The target is a bacterial dehydratase.

Target sequence: MTIPTFDSLNVGDKIPGLKTPSVSRHTLALYCGASGDHNPIHVDLDFAKSSGLDDVIAHGMLSAGYLAQMLTNWVPQSALKSFNNRFTAMTQIGDTVSCSGKIVEKFEKDGEKFIRLELYTNTPQAQTIVAEAVAVLA

Starting minibinder sequence: SERDRRDIAEIRAIAAALGIPADVTLLDDGTIRIIFKVDPDDFEDDIDMFAHYDRIAAPVFRRRGGTLTVEETTLPDGIIEVQIDYN

Computed backbone of the complex, before any changes:
């Protein structure tokens, strides 16, 4: 994969997206183990229903990880100067997560060339993350 | 609050058990702020790295009704400084 250059990009350009497999109960069971986040809201249907939900929900940080992966599929980690996430809705079991982004600013500072990105995760039901990143490019 | 103090103590205990220096504070506006560093080279991929963040901050992720943010700043040596805020 070729790393984009500053001059190759324009404000308004969409970056390559990422669409995940459906978030399954198996995915969440594995993520509980990997993260140590054992909240029953993610794995126990009876608990989720008693809490007012129709089903278990995914960990918010799982979707943030997918969004980060979209970025590092496109640019090396070393190019990313900041990446900030705000969690805005829950991901439902069975959803695919659609990661997307667009360039909202190009600027130069101290001889370096930067882009600013607006980033999102969406499911069919809702936008689940709103994020921003800044990258330095050649 | 007593819940805030308990959760902060738990985050500090998790960080200590993992051997991770973490700065955990309760801000004047009620925000719980967790700051720590990771080397991205220690992780297989971004899913694993963000799972590590979830592990450290699990007590605030169990809360409902607040605003949660995760901020990464890449330092010159390639180490990532992570700030997790819950308000």
């Amino acid at each position: 994969m070729t790393i984009p250059t500053f001059d190759s990009l324009n404000v308004g350009d969409k970056i390559p997206g990422l669409k995940t497999p459906s978030v399954s109960r198996h995915t969440l069971a594995l993520y509980c183990g990997a993260s140590g986040d054992h909240n029953p809201i993610h794995v126990d249907l009876d608990f989720a229903k008693s809490s007012g939900l129709d089903d278990v929900i995914a960990h918010g940080m799982l979707s943030a990880g997918y969004l980060a992966q979209m970025l590092t599929n496109w640019v090396p980690q070393s190019a990313l100067k900041s990446f900030n996430n705000r969690f805005t809705a829950m991901t439902q079991i069975g959803d695919t997560v659609s990661c997307s982004g667009k360039i909202v600013e190009k600027f130069e500072k101290d001889g370096e060339k930067f882009i600013r990105l607006e980033l999102y995760t969406n499911t069919p039901q809702a936008q689940t993350i709103v994020a921003e990143a800044v990258a330095v490019l050649a | 609050s007593e819940r805030d103090r308990r959760d902060i103590a738990e985050i500090r205990a998790i960080a200590a058990a993992l051997g991770i220096p973490a700065d955990v504070t309760l801000l004047d506006d009620g925000t719980i702020r967790i700051i720590f560093k990771v080397d991205p080279d220690d992780f297989e991929d971004d899913i694993d790295m963000f799972a590590h963040y979830d592990r450290i901050a699990a007590p605030v992720f169990r809360r409902r009704g607040g605003t949660l943010t995760v901020e990464e700043t890449t330092l010159p040596d390639g180490i990532i400084e992570v700030q997790i805020d819950y308000n």

All structures and effects on binding described here are computed predictions, not measurements.

## Mutant 1: position 72

In the starting design, which is the first parent, binder Glu72 lies against target Phe83 and pairs with its backbone. What does changing glutamate 72 to leucine do?

Result: Predicted binding is about the same, and the parent stays. Leucine keeps both interactions, which suggests that neither needs an acidic side chain.

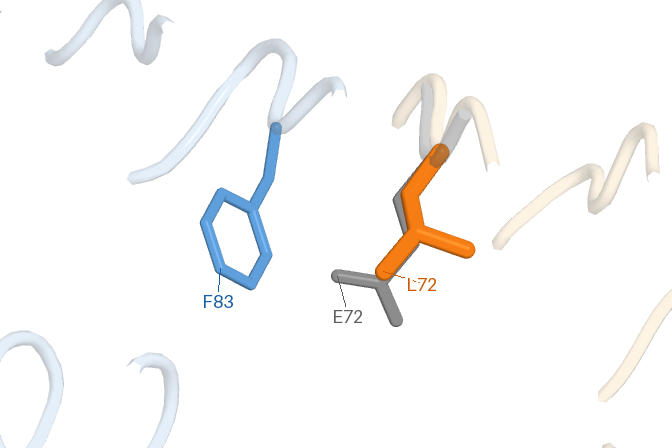
Glutamate 72 to leucine beside target Phe83, with the old side chain gray, the new one orange and the target blue. Here and below, any dashes link polar atoms that lie close in one sampled model; only those that persist from model to model count as bonds in the text.

## Mutant 2: position 80

Binder Ile80, in strand 4, rests on target Gln77. Does changing isoleucine 80 to leucine matter?

Result: The predicted effect is neutral, and isoleucine stays. Leucine only grazes Gln77, so this packing probably contributes little.

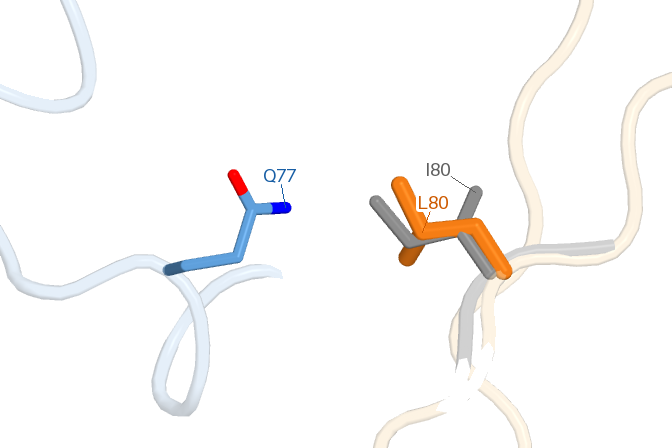
Isoleucine 80 to leucine beside target Gln77.

## Mutant 3: position 54

Binder Asp54, in helix 2, touches target Ser35, Met61 and the similarly charged Asp37. How does aspartate 54 to tyrosine fare?

Result: The mutant is a far poorer predicted binder and is dropped. Tyrosine removes the like charge, hydrogen-bonds to Asp37 and reaches target His59. Despite these gains, its ring may be too bulky for the site.

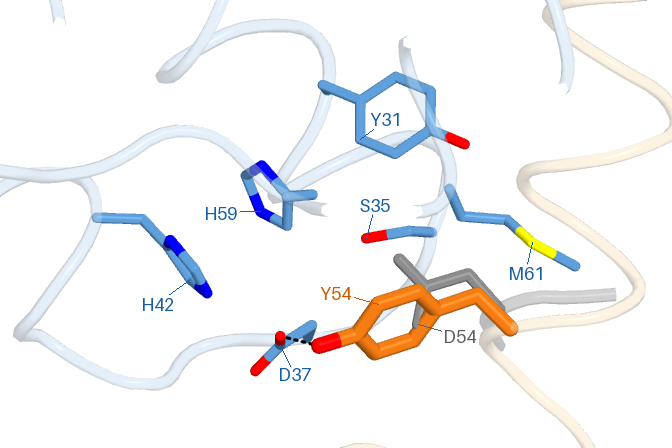
Aspartate 54 to tyrosine among target Ser35, Asp37, His59 and Met61.

## Mutant 4: positions 71 and 74

In binder strand 3, Glu71 touches target Asn84, while Thr74 pairs with target Lys81 and hydrogen-bonds to the backbone of neighboring Leu80. What follows from glutamate 71 to aspartate together with threonine 74 to valine?

Result: The modelled interface improves, and this mutant becomes the parent. Asp71 still touches Asn84. Val74 keeps the backbone pairing and trades the hydrogen bond to Leu80 for nonpolar packing. Either the shorter acid or the new packing could help, and this mutant cannot separate them.

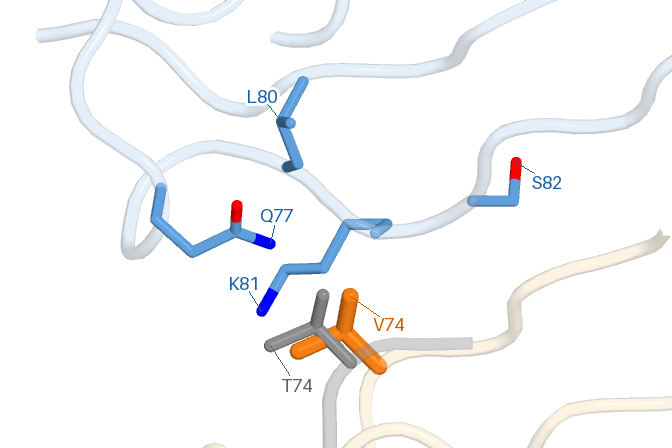
Threonine 74 to valine beside target Leu80 and Lys81.

## Mutant 5: position 50

Binder Phe50, in helix 2, sits among target Met61, Ala64, Gly65, Ala68 and Phe83. What is the effect of phenylalanine 50 to tyrosine?

Result: The substitution is computed to be unfavorable and is not kept. The ring has the same neighbors, but binder Asp46 loses its hydrogen bond to target Thr72. A hydroxyl probably fits poorly in this nonpolar pocket.

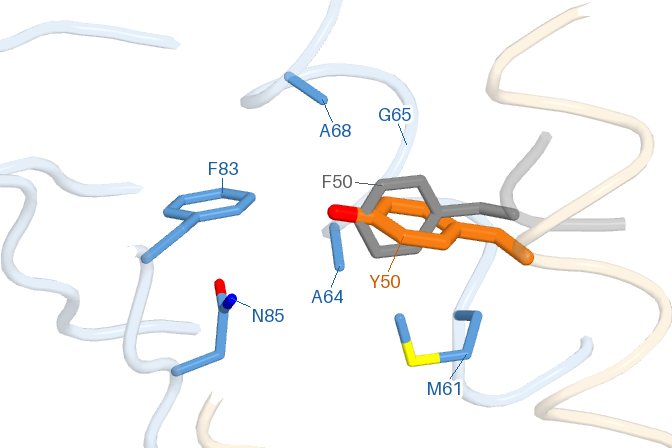
Phenylalanine 50 to tyrosine among target Met61, Ala64, Gly65, Ala68 and Phe83.

## Mutant 6: position 50

With binder Phe50 back in that pocket, what happens on changing phenylalanine 50 to glutamine?

Result: The modelled interface deteriorates sharply, so phenylalanine stays. Glutamine touches target Met61 and Gly65 but loses Ala64, Ala68 and Phe83. A smaller, polar side chain likely leaves the pocket underfilled.

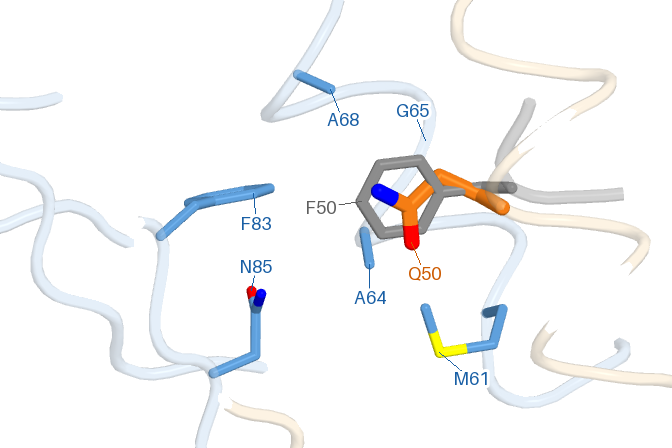
Phenylalanine 50 to glutamine, with target Met61, Gly65 and Phe83.

## Mutant 7: positions 50 and 54

Binder Phe50 fills the pocket, and Asp54 lies against target Asp37 and Met61. What do phenylalanine 50 to valine and aspartate 54 to glutamate do together?

Result: The predicted effect is strongly negative, and neither is kept. Valine reaches only target Met61 and Gly65. Glutamate hydrogen-bonds to target Tyr31 and the Gly60 backbone, yet its charge remains near Asp37. Lost pocket packing, the longer acid or both may be responsible.

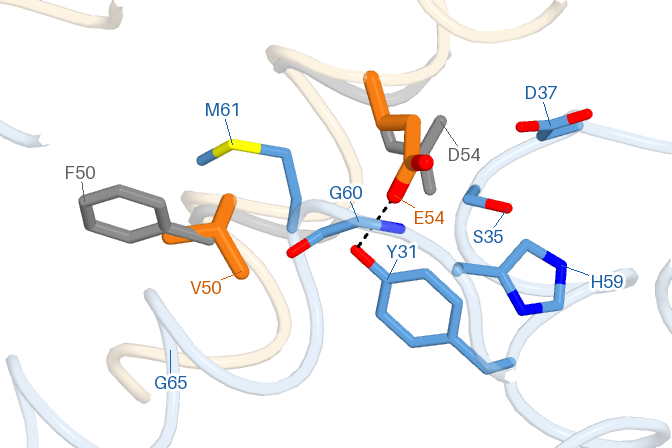
Phenylalanine 50 to valine and aspartate 54 to glutamate, with target Tyr31, Asp37, Gly60, Met61 and Gly65.

## Mutant 8: position 40

Binder Pro40 meets target Gln77 from a loop. How does proline 40 to leucine compare?

Result: This is a poorer predicted binder, so proline stays. Leucine also meets Gln77, leaving the outcome unexplained by contacts. Proline's rigidity may help shape the loop.

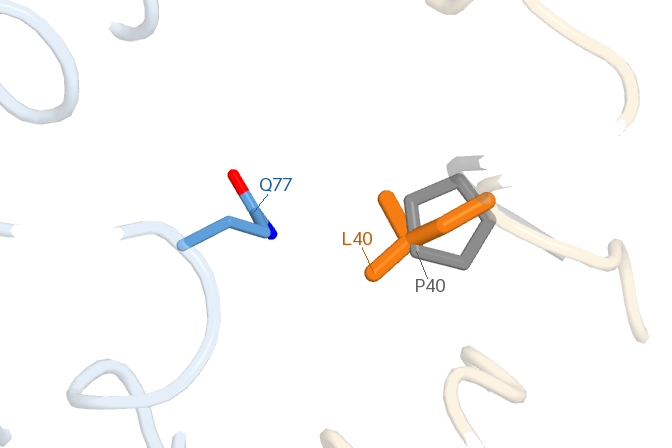
Proline 40 to leucine beside target Gln77.

## Mutant 9: positions 54 and 58

Binder Asp54 contacts target Asp37 and Met61, while binder Ala58, a helical turn away, just brushes Asp37. What comes of aspartate 54 to tyrosine plus alanine 58 to asparagine?

Result: The pair is computed to be highly unfavorable and is dropped. Tyrosine again bonds to Asp37 and reaches target His59, while Asn58 makes little contact. Tyrosine alone fared similarly, so its bulk is the likelier cause.

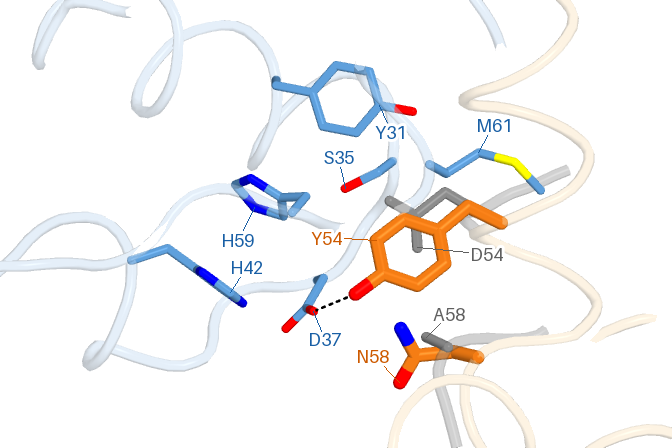
Aspartate 54 to tyrosine and alanine 58 to asparagine, with target Asp37, His59 and Met61.

## Mutant 10: positions 47 and 70

Binder Ile47 lies on Gly65 and Tyr66 of a target helix. Binder Val70 touches target Met61 and Phe87 and pairs with the Asn85 backbone. What about isoleucine 47 to phenylalanine with valine 70 to histidine?

Result: The modelled interface deteriorates greatly, and the parent stays. Phe47 adds contact with target Leu62 and Gln69, while His70 adds target Phe83 and a side-chain hydrogen bond to Asn85. The larger residues may crowd the interface, or histidine may be too polar here, but neither substitution is tested alone.

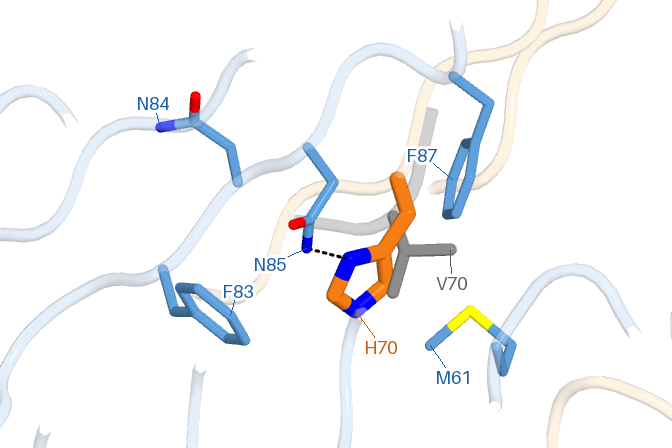
Valine 70 to histidine among target Met61, Phe83, Asn85 and Phe87.

## Mutant 11: positions 54 and 74

Binder Asp54 faces target Asp37, and binder Val74 rests on target Leu80 and Lys81. What is predicted for aspartate 54 to arginine with valine 74 to threonine?

Result: The mutant is a much poorer predicted binder and is discarded. It cannot be placed reliably on the target, so its contacts are unknown. Arginine may be too long for the site, even though its charge complements Asp37.

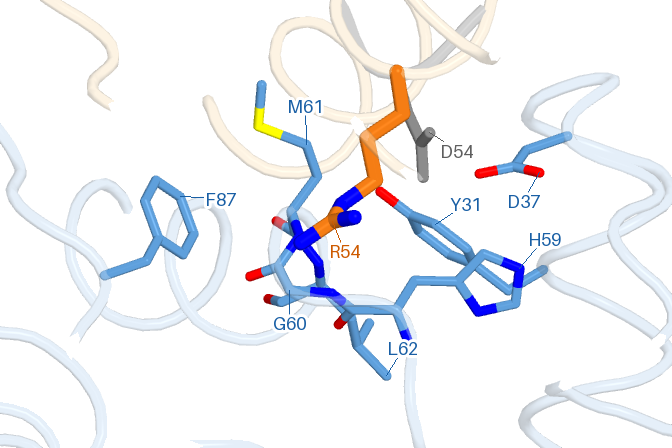
Aspartate 54 to arginine, laid onto the parent's pose, with target Tyr31, Asp37, His59 and Met61.

## Mutant 12: position 53

Binder Tyr53, in helix 2, leans on target Met61. What does tyrosine 53 to glutamate change?

Result: The predicted effect is negative, and tyrosine is retained. Glutamate hardly reaches Met61, and a charged group is probably a poorer cover for methionine than an aromatic ring.

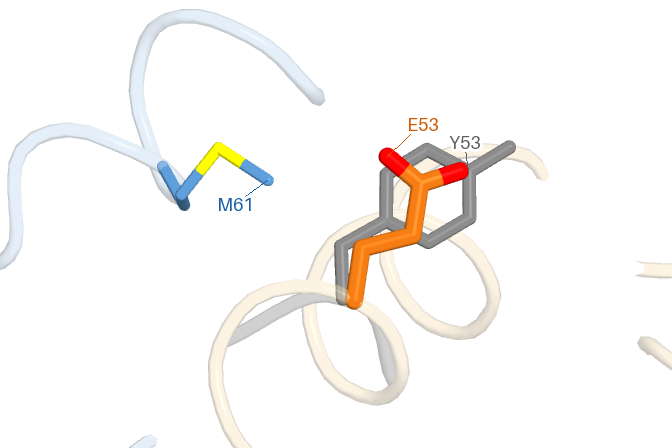
Tyrosine 53 to glutamate beside target Met61.

## Mutant 13: position 54

Binder Asp54 touches both acidic Asp37 and nonpolar Met61 on the target. How does aspartate 54 to leucine fare?

Result: Leucine is computed to be very unfavorable and is not kept. No dependable bound arrangement emerges. One possible reason is that leucine offers no hydrogen bonds to the polar groups it would cover.

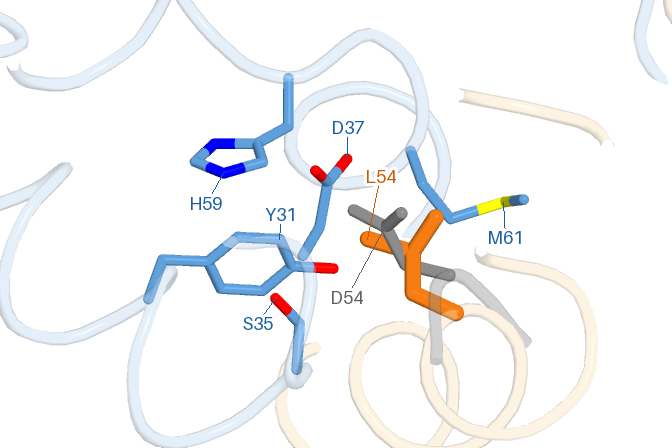
Aspartate 54 to leucine, with target Ser35, Asp37 and Met61.

## Mutant 14: position 62

Binder Arg62, in helix 2, contacts Asn39 in a target loop. Does arginine 62 to methionine make a difference?

Result: Predicted binding is essentially unchanged, and arginine stays. Methionine touches both Asn39 and target Pro40, so the positive charge seems dispensable.

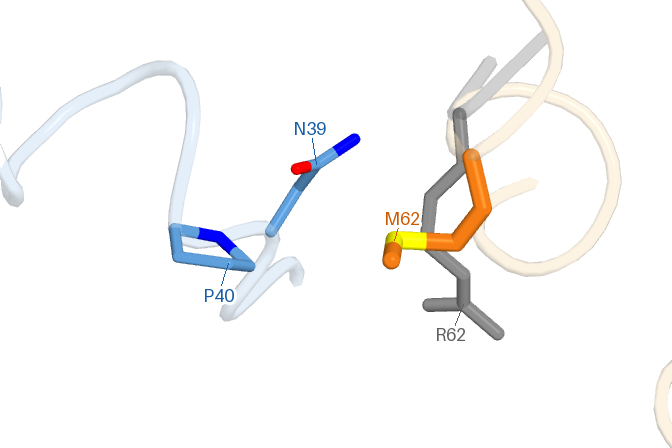
Arginine 62 to methionine beside target Asn39 and Pro40.

## Mutant 15: position 54

Binder Asp54 still lies against target Met61, with its charge close to target Asp37. What follows from aspartate 54 to asparagine?

Result: The predicted effect is positive, and this mutant becomes the parent. Asn54 hydrogen-bonds to Asp37 and touches target Ser35 and Met61, while binder Arg55 gains bonds to the backbone of target Gly33 and Ser35. The amide likely relieves charge repulsion while preserving aspartate's size and polar character, a combination the other replacements lack.

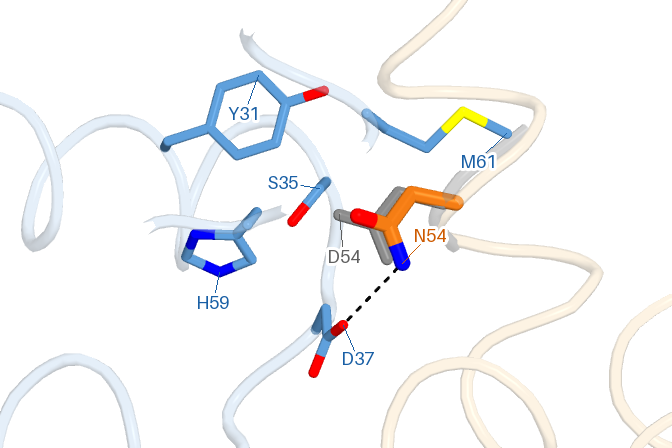
Aspartate 54 to asparagine among target Ser35, Asp37 and Met61.

## Mutant 16: position 72

In the new parent, binder Glu72 remains paired with target Phe83. What does glutamate 72 to lysine do?

Result: The modelled interface deteriorates severely, so glutamate stays. Lysine keeps the pairing and adds a hydrogen bond to target Gln77, so its contacts do not explain the loss. Since leucine is tolerated in the starting design, the positive charge may be the problem.

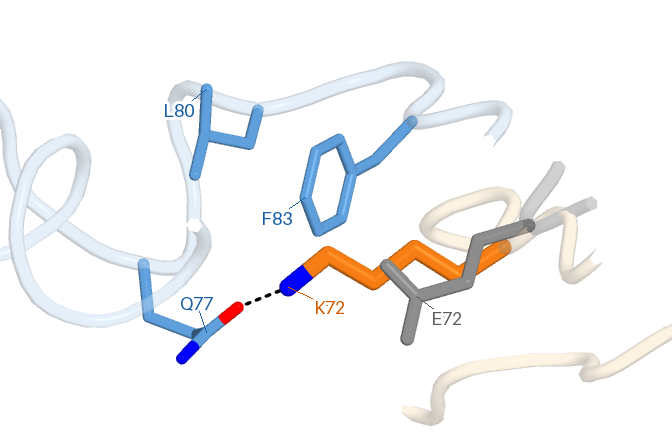
Glutamate 72 to lysine, with target Gln77, Leu80 and Phe83.

## Mutant 17: position 74

Binder Val74 sits against target Leu80 and Lys81. What is the effect of valine 74 to threonine on its own?

Result: The substitution is computed to be neutral, and valine stays. Threonine restores the hydrogen bond to the Leu80 backbone and keeps the strand pairing. This hints that binder Asp71 matters more in mutant 4, and Arg54 in mutant 11, although the parents differ.

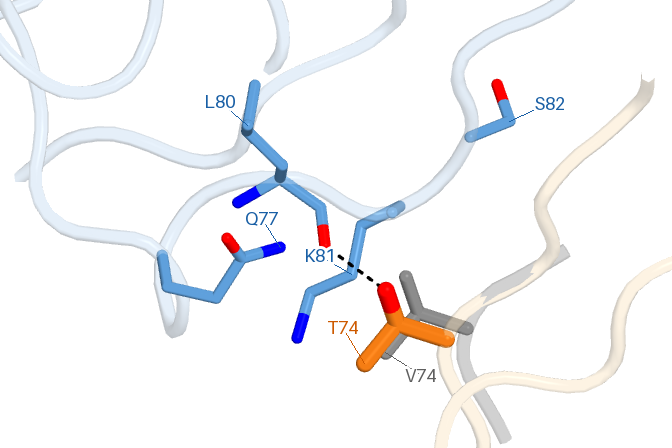
Valine 74 to threonine beside target Leu80 and Lys81.

## Mutant 18: position 55

Binder Arg55 bonds through its side chain to the backbone of target Gly33 and Ala34, and through its own backbone to Ser35. How does arginine 55 to histidine compare?

Result: The two are comparable predicted binders, and arginine stays. Histidine loses the side-chain bonds, keeps the Ser35 bond and touches target Gly36. The lost bonds may be worth little, or the new packing may offset them.

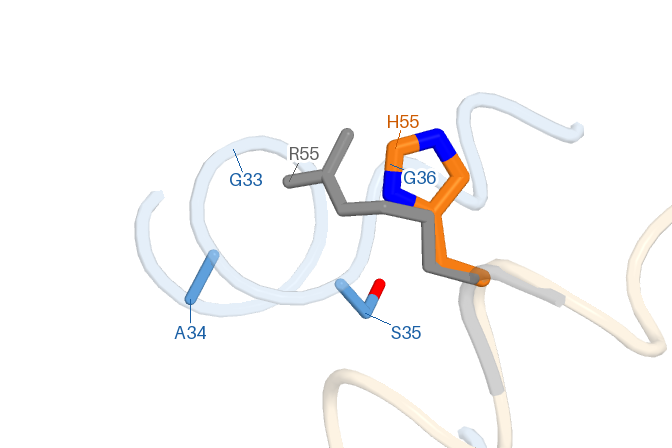
Arginine 55 to histidine beside target Gly33, Ala34, Ser35 and Gly36.

## Mutant 19: position 64

Binder Arg64 reaches target Leu53 from a loop. What happens with arginine 64 to proline?

Result: The modelled interface holds level, and the parent stays. Proline makes no consistent contact with the target, suggesting that the Leu53 contact is peripheral.

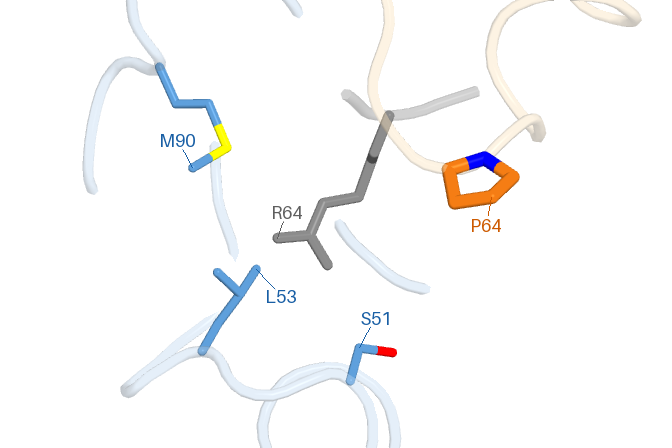
Arginine 64 to proline, with target Ser51, Leu53 and Met90.

## What the predictions favor

The best design overall is mutant 15, a far better predicted binder than the start, with a confidently modelled interface. It carries aspartate 54 to asparagine, glutamate 71 to aspartate and threonine 74 to valine.

Final sequence: SERDRRDIAEIRAIAAALGIPADVTLLDDGTIRIIFKVDPDDFEDDIDMFAHYNRIAAPVFRRRGGTLTVDETVLPDGIIEVQIDYN

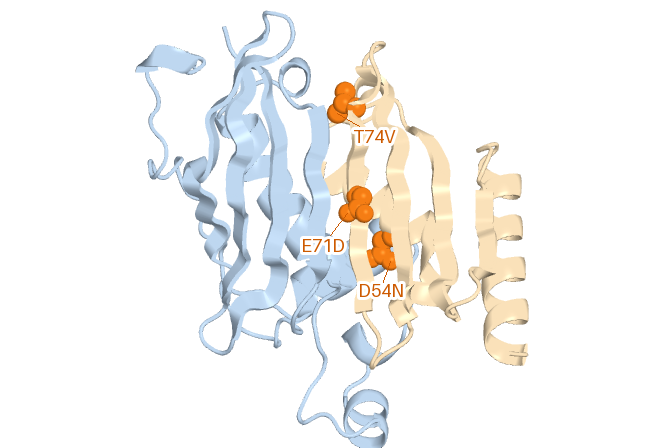
The final complex, with the target pale blue, the binder pale orange and the side chains that differ from the start as orange spheres.

The predictions favor a binder whose helix 2 covers the nonpolar surface around target Met61 while strand 3 pairs with the target strand from Lys81 to Phe87. On the binder helix, they favor phenylalanine at 50 to fill the pocket, an aromatic ring at 53, and a small, neutral hydrogen-bonding residue, asparagine, at 54 opposite target Asp37. On the binder strand, they favor aspartate at 71 alongside either valine or threonine at 74. Binder Pro40 is worth keeping, as are Ile47 and Val70, though those two are tested only together. Binder positions 55, 62, 64 and 80 tolerate the substitutions tried.

The predictions disfavor polar or smaller residues at binder position 50, an acid at 53, bulky, charged or purely nonpolar residues at 54, and lysine at 72. Extra contacts alone do not reliably improve predicted binding, and matching each site's size and polarity appears to count for more.